# Designing a minibinder for the C2 domain of PLC-3

The target is the C2 domain of plc-3, a 1-phosphatidylinositol 4,5-bisphosphate phosphodiesterase gamma from Caenorhabditis elegans. Its site has two parts: a largely hydrophobic surface that meets the binder's two helices, and exposed strands that pair with a strand near the binder's C-terminus.

Target sequence: PTNTEKFATAYPIRLNVQVIGGRHLSRKDKNKGICSPFVEIEIIGMPCDTKVFQTKTIASNGLNPIWNQTFTFEIQCPEVALIRFHVEDGDFVGPKTDPFIGQAVFPVDSIRCGFRSVPLKN

Starting binder, 94 residues: SELEFLKMLIKTMILPAKILKEIGPASPSDAVKMVKKRKKFVKSVEGNPELKDLIKEANKEADEFLKEWEAYIKKNGDKVESDKDLDLHFNVNN

Folding the sequences together gives this model.
């Protein structure tokens, strides 16, 4: 009963997300060299909660890029929200190159405080 | 109005389920918990005839998601296909 009551009377949250770094990020076509990654962080939820932030692009470092950038989300209805991490190659390698590196998506209310290392889907 | 807010809330519950279906959840167990929580909410408002079609759609999407991902968890646990060397590190606080 508590989960239904909590959902129906949910309160807003503030979510501070520090995008620290990556490990072994690579282009789909590994023969095209070292990627220059950036991370897009998106809240997908109620229209008032929908927001996207983007890190800077790290030049030519897929092995251990470090961003150390913090973004703050104010989320009115966290119970219906998802957070998506989307990593792309910000370097220009040609008009038909797919810049996608990897992504992961979580329910917002499943994200616990603290450091997290997340394997990405490609 | 309160009715329009409820309509938007239920619509939003449908949209994230579709996104998780398309991308695949990073944590199947957490996604299943979220969908079950949403089903409980929808049940609490199911007596409202003005929400009938949205409730029907929401329940259909939830039931399809749960059938697929509960079966997945039974077979695979929380393990999902990913590049095991491809990681992102972040820190979260309130």
């Amino acid at each position: 009963p508590t989960n239904t009551e909590k959902f129906a009377t949910a309160y807003p949250i503030r979510l501070n997300v520090q995008v620290i770094g990556g490990r072994h990020l690579s282009r789909k076509d590994k023969n095209k060299g070292i990627c220059s990654p950036f991370v897009e962080i998106e809240i997908i939820g109620m229209p008032c909660d929908t927001k996207v932030f983007q890190t800077k692009t790290i030049a030519s470092n897929g092995l251990n890029p470090i961003w150390n950038q913090t973004f703050t989300f104010e989320i009115q209805c966290p119970e219906v929200a998802l957070i998506r991490f989307h990593v792309e190659d910000g370097d220009f390698v040609g008009p038909k190159t797919d810049p996608f590196i990897g992504q992961a998506v979580f329910p917002v209310d499943s994200i616990r405080c603290g450091f997290r290392s997340v394997p990405l889907k490609n | 109005s309160e009715l329009e807010f409820l309509k938007m809330l239920i619509k939003t519950m449908i949209l994230p389920a579709k996104i998780l279906k398309e991308i695949g959840p990073a944590s199947p167990s957490d996604a299943v918990k979220m969908v079950k929580k949403r089903k409980k909410f929808v049940k609490s408002v199911e007596g409202n005839p003005e929400l009938k079609d949205l409730i029907k759609e929401a329940n259909k999407e939830a039931d399809e998601f749960l059938k697929e991902w509960e079966a997945y968890i039974k077979k695979n646990g929380d393990k999902v296909e990913s590049d095991k060397d491809l990681d992102l590190h972040f820190n979260v606080n309130n």

All structures, and all verdicts on whether binding rises, falls or holds, are computed rather than measured. Each step makes replacements in the binder and is compared with the working design, the best so far.

## The strand and the helical contacts

Step 1. Binder strand residue D87 pairs its backbone with target R23, rests against it and forms a salt bridge. Is D87→E an upgrade?

Prediction: Yes, an upgrade, and it enters the working design. E87 keeps those contacts and adds a hydrogen bond to target S117. The extra methylene probably lets one carboxylate reach both partners.

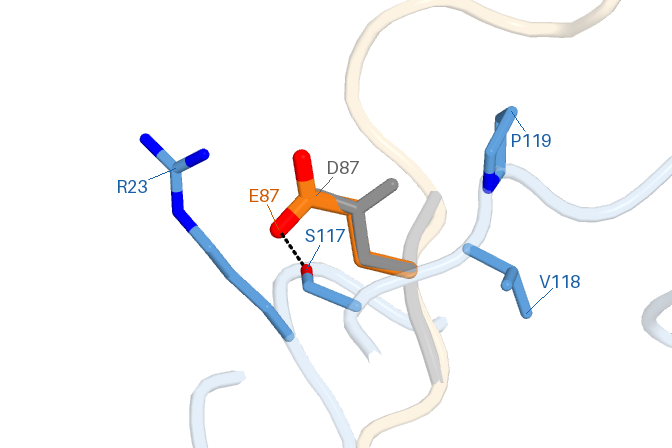
D87→E beside target R23, S117, V118 and P119, with the old side chain gray, the new one orange and the target blue. The close-ups each come from a single predicted structure, whose polar contacts are dashed; the text counts only contacts that most of the models share.

Step 2. In the binder, L6 touches target T4, K37 forms a salt bridge with target D109, and L88 lies against target V39, F85 and L120. Would skipping L6→I + K37→Q + L88→V mean missing a better binder?

Prediction: No, it binds about the same, so the working design stands. I6 and Q37 make no lasting contact. The pose shifts, and V88 pairs its backbone with target R116 instead of V118 while still touching F85. New bonds to target L120 may offset the losses.

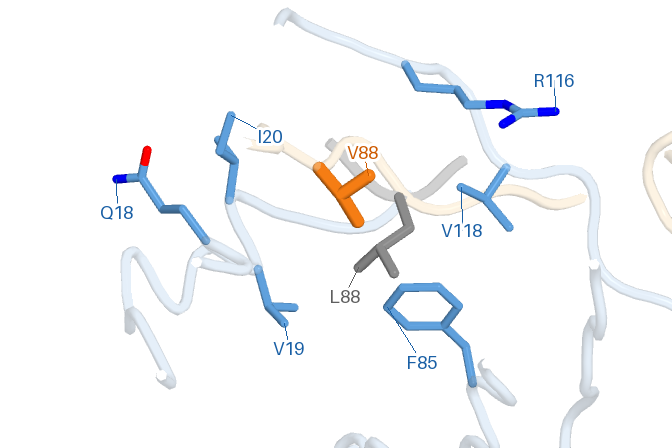
L88→V near target F85, R116 and V118, with the old binder overlaid on the new pose.

Step 3. Binder L6, in the first helix, leans on target T4. Does L6→A reduce affinity?

Prediction: No, affinity seems steady, and L6 stays. Alanine only grazes T4, suggesting that this contact contributes little.

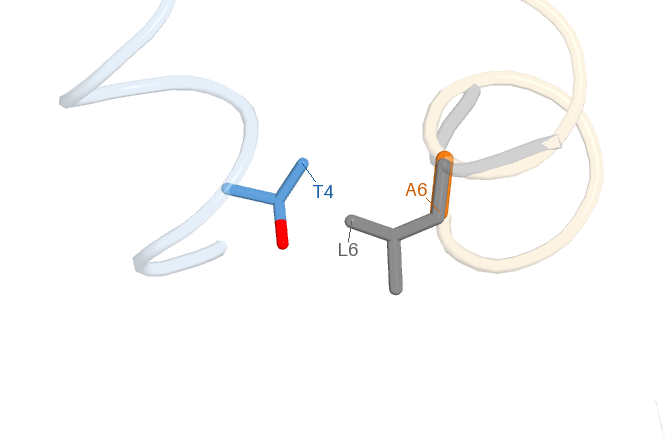
L6→A beside target T4.

Step 4. On the binder strand, D85 brushes target R23 and H24, H89 pairs with target I20 and G21, and F90 contacts target F85, R116 and V118. Up, down or flat: binding after D85→Y + H89→D + F90→L?

Prediction: Flat, so none is kept. The strand slides, pairing D89 with target Q18 and L90 with target G114, while Y85 spreads over target R23 and S117 through P119. The strand apparently has more than one workable register, or alignment with its partners.

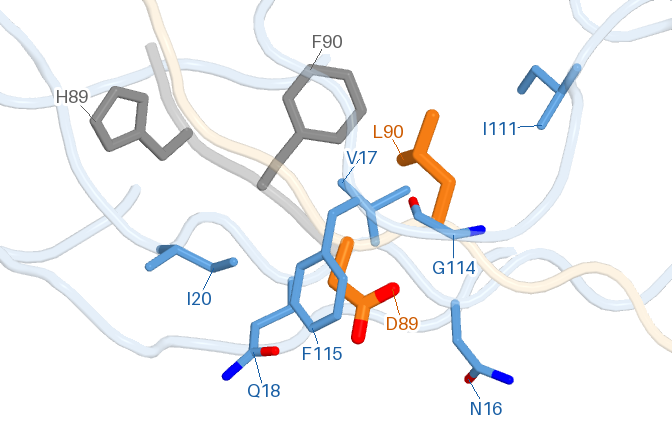
F90→L and H89→D near target V17, Q18, I111 and F115, with the old binder overlaid on the new pose.

## The two helices

Step 5. Binder M8 rests on target M46 and P47, and binder D30 on target P107 and S110. Is M8→Y + D30→N an upgrade?

Prediction: No, a large downgrade, and both are discarded. Y8 keeps the same partners, N30 retains only S110, and binder T12 loses target G45. These small changes do not explain so large a drop, and neither replacement can be singled out.

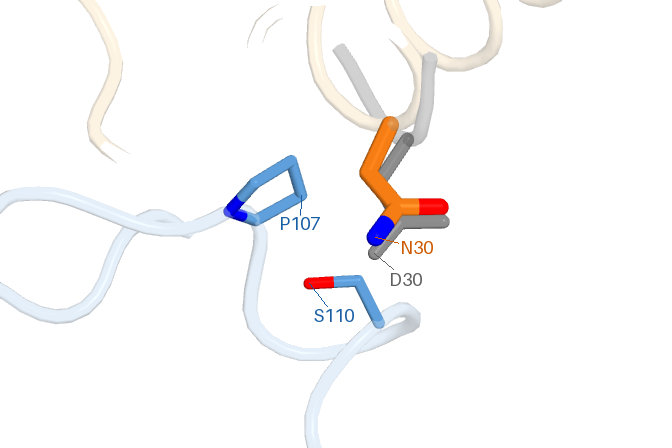
D30→N beside target P107 and S110.

Step 6. Binder I23, late in the first helix, nestles against target Q103 and V105. Would passing over I23→N mean missing a better binder?

Prediction: No, binding declines sharply, so I23 stays. N23 makes hydrogen bonds with target Q103 and K121 but no longer covers V105. Polar bonds, which compete with water, seem a poor exchange for nonpolar packing here.

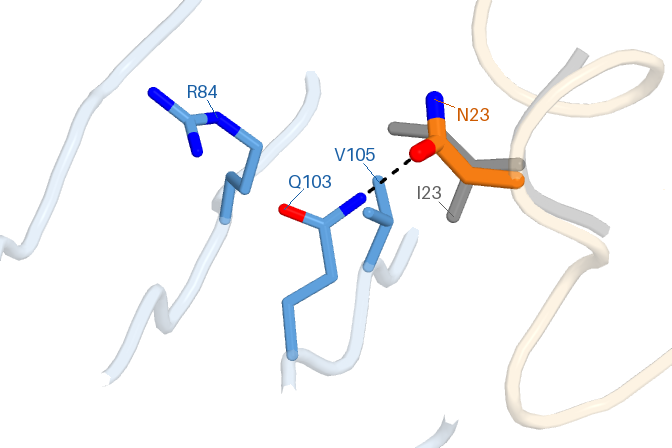
I23→N beside target R84, Q103 and V105.

## The C-terminal tail and the helical faces

Step 7. Binder H89 pairs with target I20 and G21 and hydrogen-bonds to S117, while binder N93 bonds with target N16. Does H89→K + N93→S reduce affinity?

Prediction: No, affinity seems to increase, and both are carried forward. The strand slides by about two residues: K89 pairs with target Q18 and lies on F115, and S93 pairs with target R14. The preceding binder loop gains contacts with target I101, P119 and L120. This register may fit better, but a similar slide in step 4 brought no gain, so it cannot be the whole explanation.

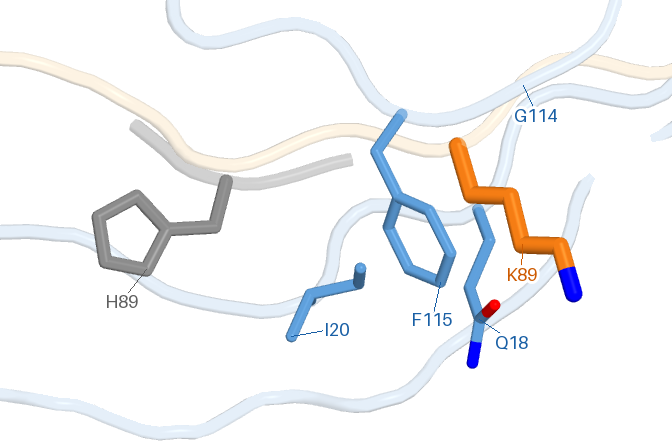
H89→K near target Q18, I20, G114 and F115, with the old binder overlaid on the new pose.

Step 8. Binder E2 touches target T2, binder V45 has no stable partner, and the terminal N94 skims target Y11, P12 and I13. Up, down or flat: binding after E2→F + V45→I + N94→L?

Prediction: Down, and the set is dropped. F2 finds no lasting partner, I45 reaches target T4, and L94 settles on target L15 and C113. The pose shifts, and the binder loop loses contacts with target P119 and L120, which may outweigh the added hydrophobic packing.

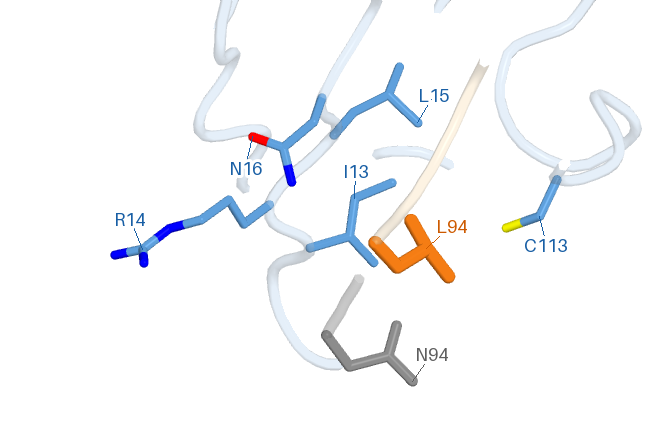
N94→L near target I13, L15 and C113, with the old binder overlaid on the new pose.

Step 9. Binder P16 sits on target L82, binder K37 forms a salt bridge with target D109, and binder D85 meets target R23 through its backbone. Is P16→T + K37→R + D85→Y an upgrade?

Prediction: Yes, and all three join the working design. T16 and R37 keep their partners, while Y85 adds packing on target R23, V118 and P119. The ring's broader coverage could help, as could removing a proline from a helix, but their effects are not separated.

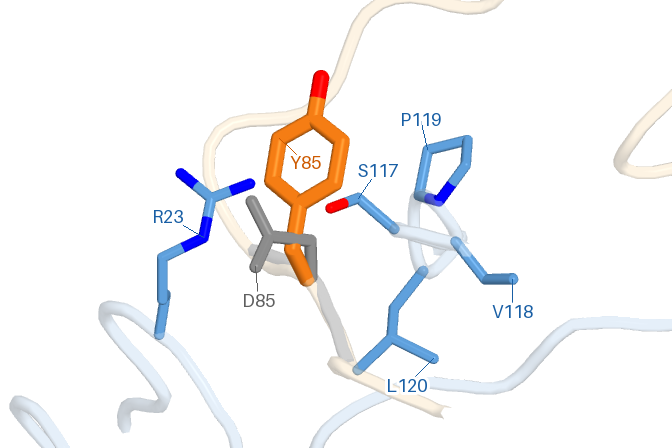
D85→Y beside target R23, S117, V118, P119 and L120.

Step 10. Binder M34, in the second helix, contacts target L82 and P107. Would leaving out M34→Q mean missing a better binder?

Prediction: No, it binds about the same, and M34 remains. Q34 gives up L82 but hydrogen-bonds to target D109 and the backbone of E79 and A81. With several polar partners in reach, the trade appears even.

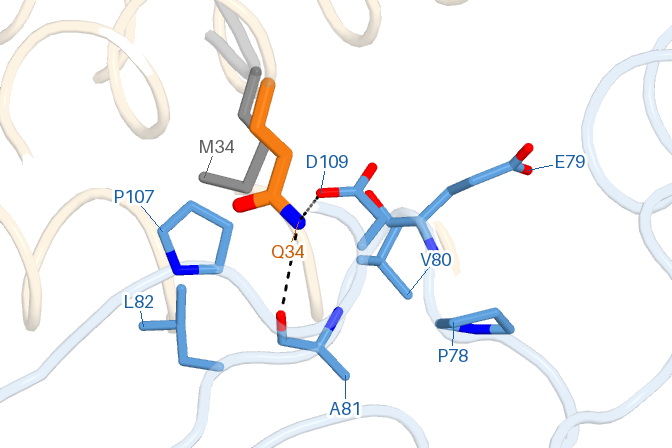
M34→Q beside target E79, A81, L82, P107 and D109.

## The loop before the strand and the first helix

Step 11. Binder loop residue K84 pairs with target L120, rests on it, and hydrogen-bonds to N122 and the backbone of I101. Does K84→Q reduce affinity?

Prediction: No, affinity seems steady, and K84 is retained. Q84 keeps hold of L120 but turns toward target L25 and the backbone of S26. The positive charge looks dispensable.

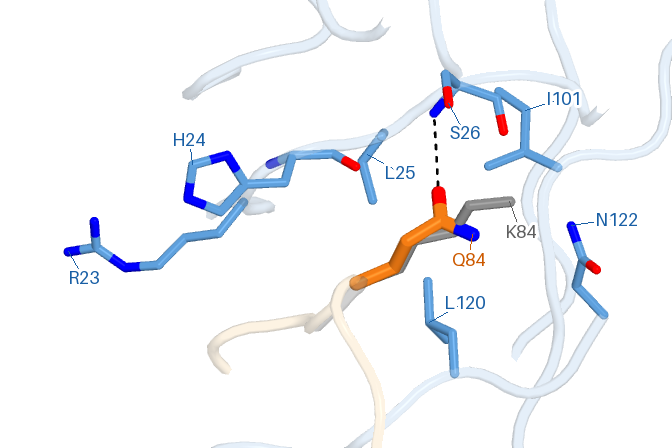
K84→Q among target L25, S26, I101, L120 and N122.

Step 12. Binder I19 touches target I44 and L82. Up, down or flat: binding after I19→Y?

Prediction: Flat, so I19 stays. Y19 keeps only I44, which binder L15 and T16 now touch too. The larger ring seems to redistribute packing without improving it.

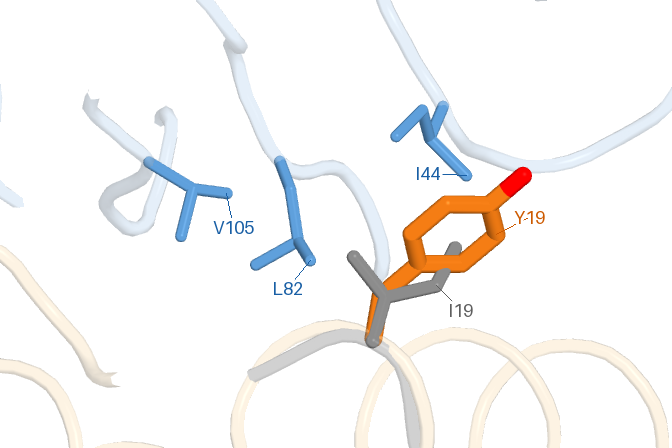
I19→Y beside target I44, L82 and V105.

Step 13. Binder K84 holds target L120, binder L88 lies on target V19, F85 and V118, and binder F90 sits among target V17, F85, F106, I111 and R116. Is K84→I + L88→Y + F90→Q an upgrade?

Prediction: No, a large downgrade, and none is kept. The strand slides again: I84 moves against target W67 and F85, Y88 takes roughly the place of F90, and Q90 touches only target I13. Disrupting the pattern of hydrophobic anchors is a plausible cause, though no single replacement can be blamed.

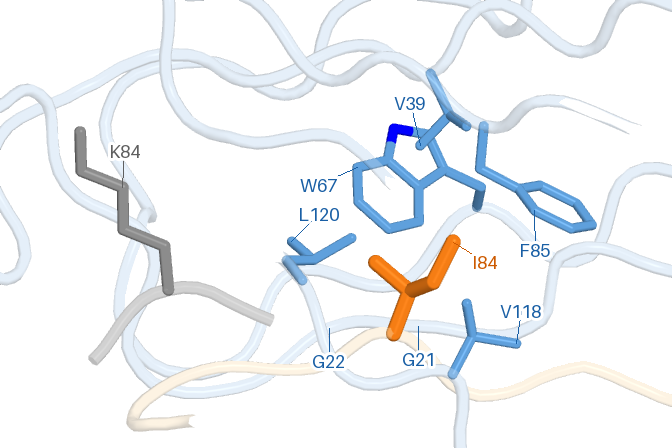
K84→I near target W67, F85, V118 and L120, with the old binder overlaid on the new pose.

Step 14. Binder L9 contacts target F7, A8, M46 and V80. Would setting aside L9→M mean missing a better binder?

Prediction: No, it binds about the same, and L9 remains. M9 keeps only M46, while binder F5 exchanges target A8 for C77. This patch seems to tolerate rearranged hydrophobic packing.

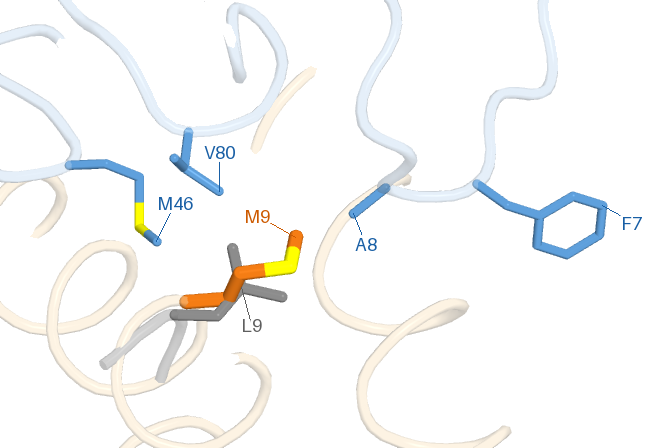
L9→M beside target F7, A8, M46 and V80.

## The helices, loop and strand

Step 15. Binder E2 now has no stable partner, and binder D30 touches target P107 and S110. Does E2→F + D30→R reduce affinity?

Prediction: No, affinity seems steady, and the working design is unchanged. F2 reaches target T4, while R30 keeps S110 but comes near the like-charged target R112. Any repulsion is apparently small or offset. An acid at position 30 therefore looks optional.

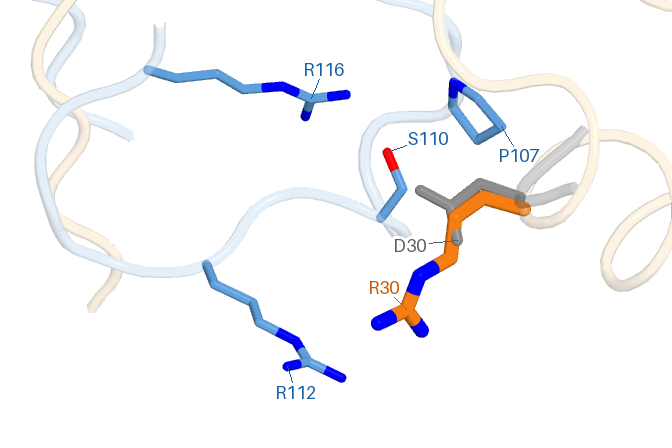
D30→R near target P107, S110, R112 and R116.

Step 16. Binder L9 lies on target F7, A8, M46 and V80, binder K84 bonds with target I101, L120 and N122, and binder E87 engages target R23 and S117. Up, down or flat: binding after L9→W + K84→E + E87→L?

Prediction: Flat, so these are not adopted. W9 trades target F7 for C77 and E79, and E84 forms a salt bridge with target K28. L87 keeps its backbone pairing but loses the R23 salt bridge and S117 hydrogen bond. Gains and losses may cancel.

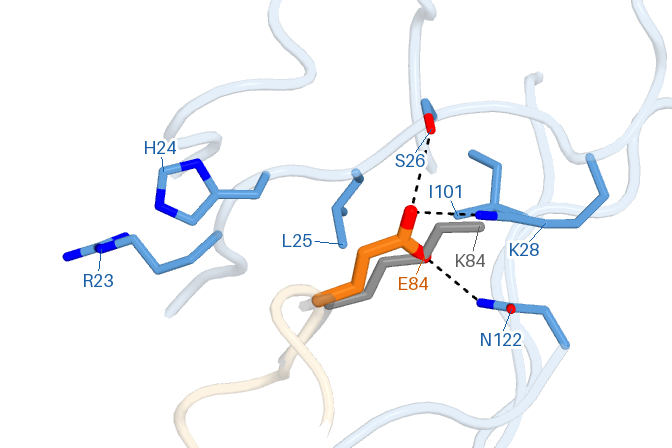
K84→E among target L25, S26, K28, I101 and N122.

## What this target wants

The best design comes from step 9 and carries P16→T + K37→R + D85→Y + D87→E + H89→K + N93→S. It is predicted to bind far better than the start, with a confidently modelled interface.

Final binder: SELEFLKMLIKTMILTAKILKEIGPASPSDAVKMVKRRKKFVKSVEGNPELKDLIKEANKEADEFLKEWEAYIKKNGDKVESDKYLELKFNVSN

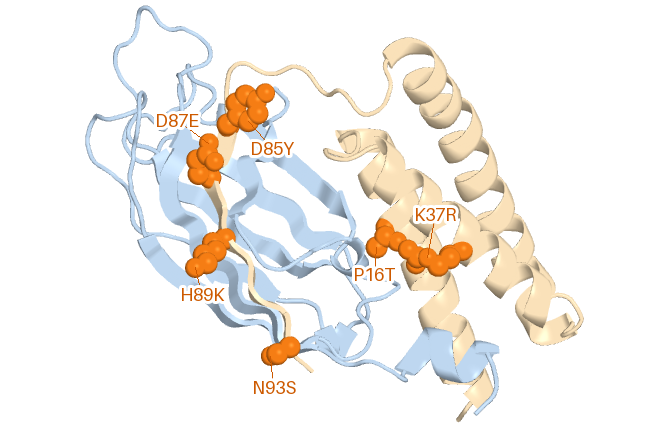
The final complex, with the target pale blue, the binder pale orange and side chains that differ from the start as orange spheres.

The predictions favor a binder strand that pairs through its backbone and points hydrophobic L86, L88 and F90 toward target F85 and its neighbors. Between these anchors, Y85 covers target V118 and P119, E87 reaches target R23 and S117, and K89 rests on target F115. Only E87 shows a gain as a lone replacement.

On the helices, the predictions favor nonpolar packing across target M46, V80, L82 and V105, with binder I23 the best-supported anchor. Binder R37 supplies a positive partner for target D109. Binder positions 6, 9, 19, 34 and 84 each tolerate a lone replacement without improving.

The predictions argue against asparagine at binder position 23, the M8→Y + D30→N pair, and the combined replacement of K84, L88 and F90 in step 13. Extra hydrophobic residues at the chain ends bring no predicted benefit in the combinations tried. Because the strand slides readily, a replacement there is best judged by where the whole strand lands.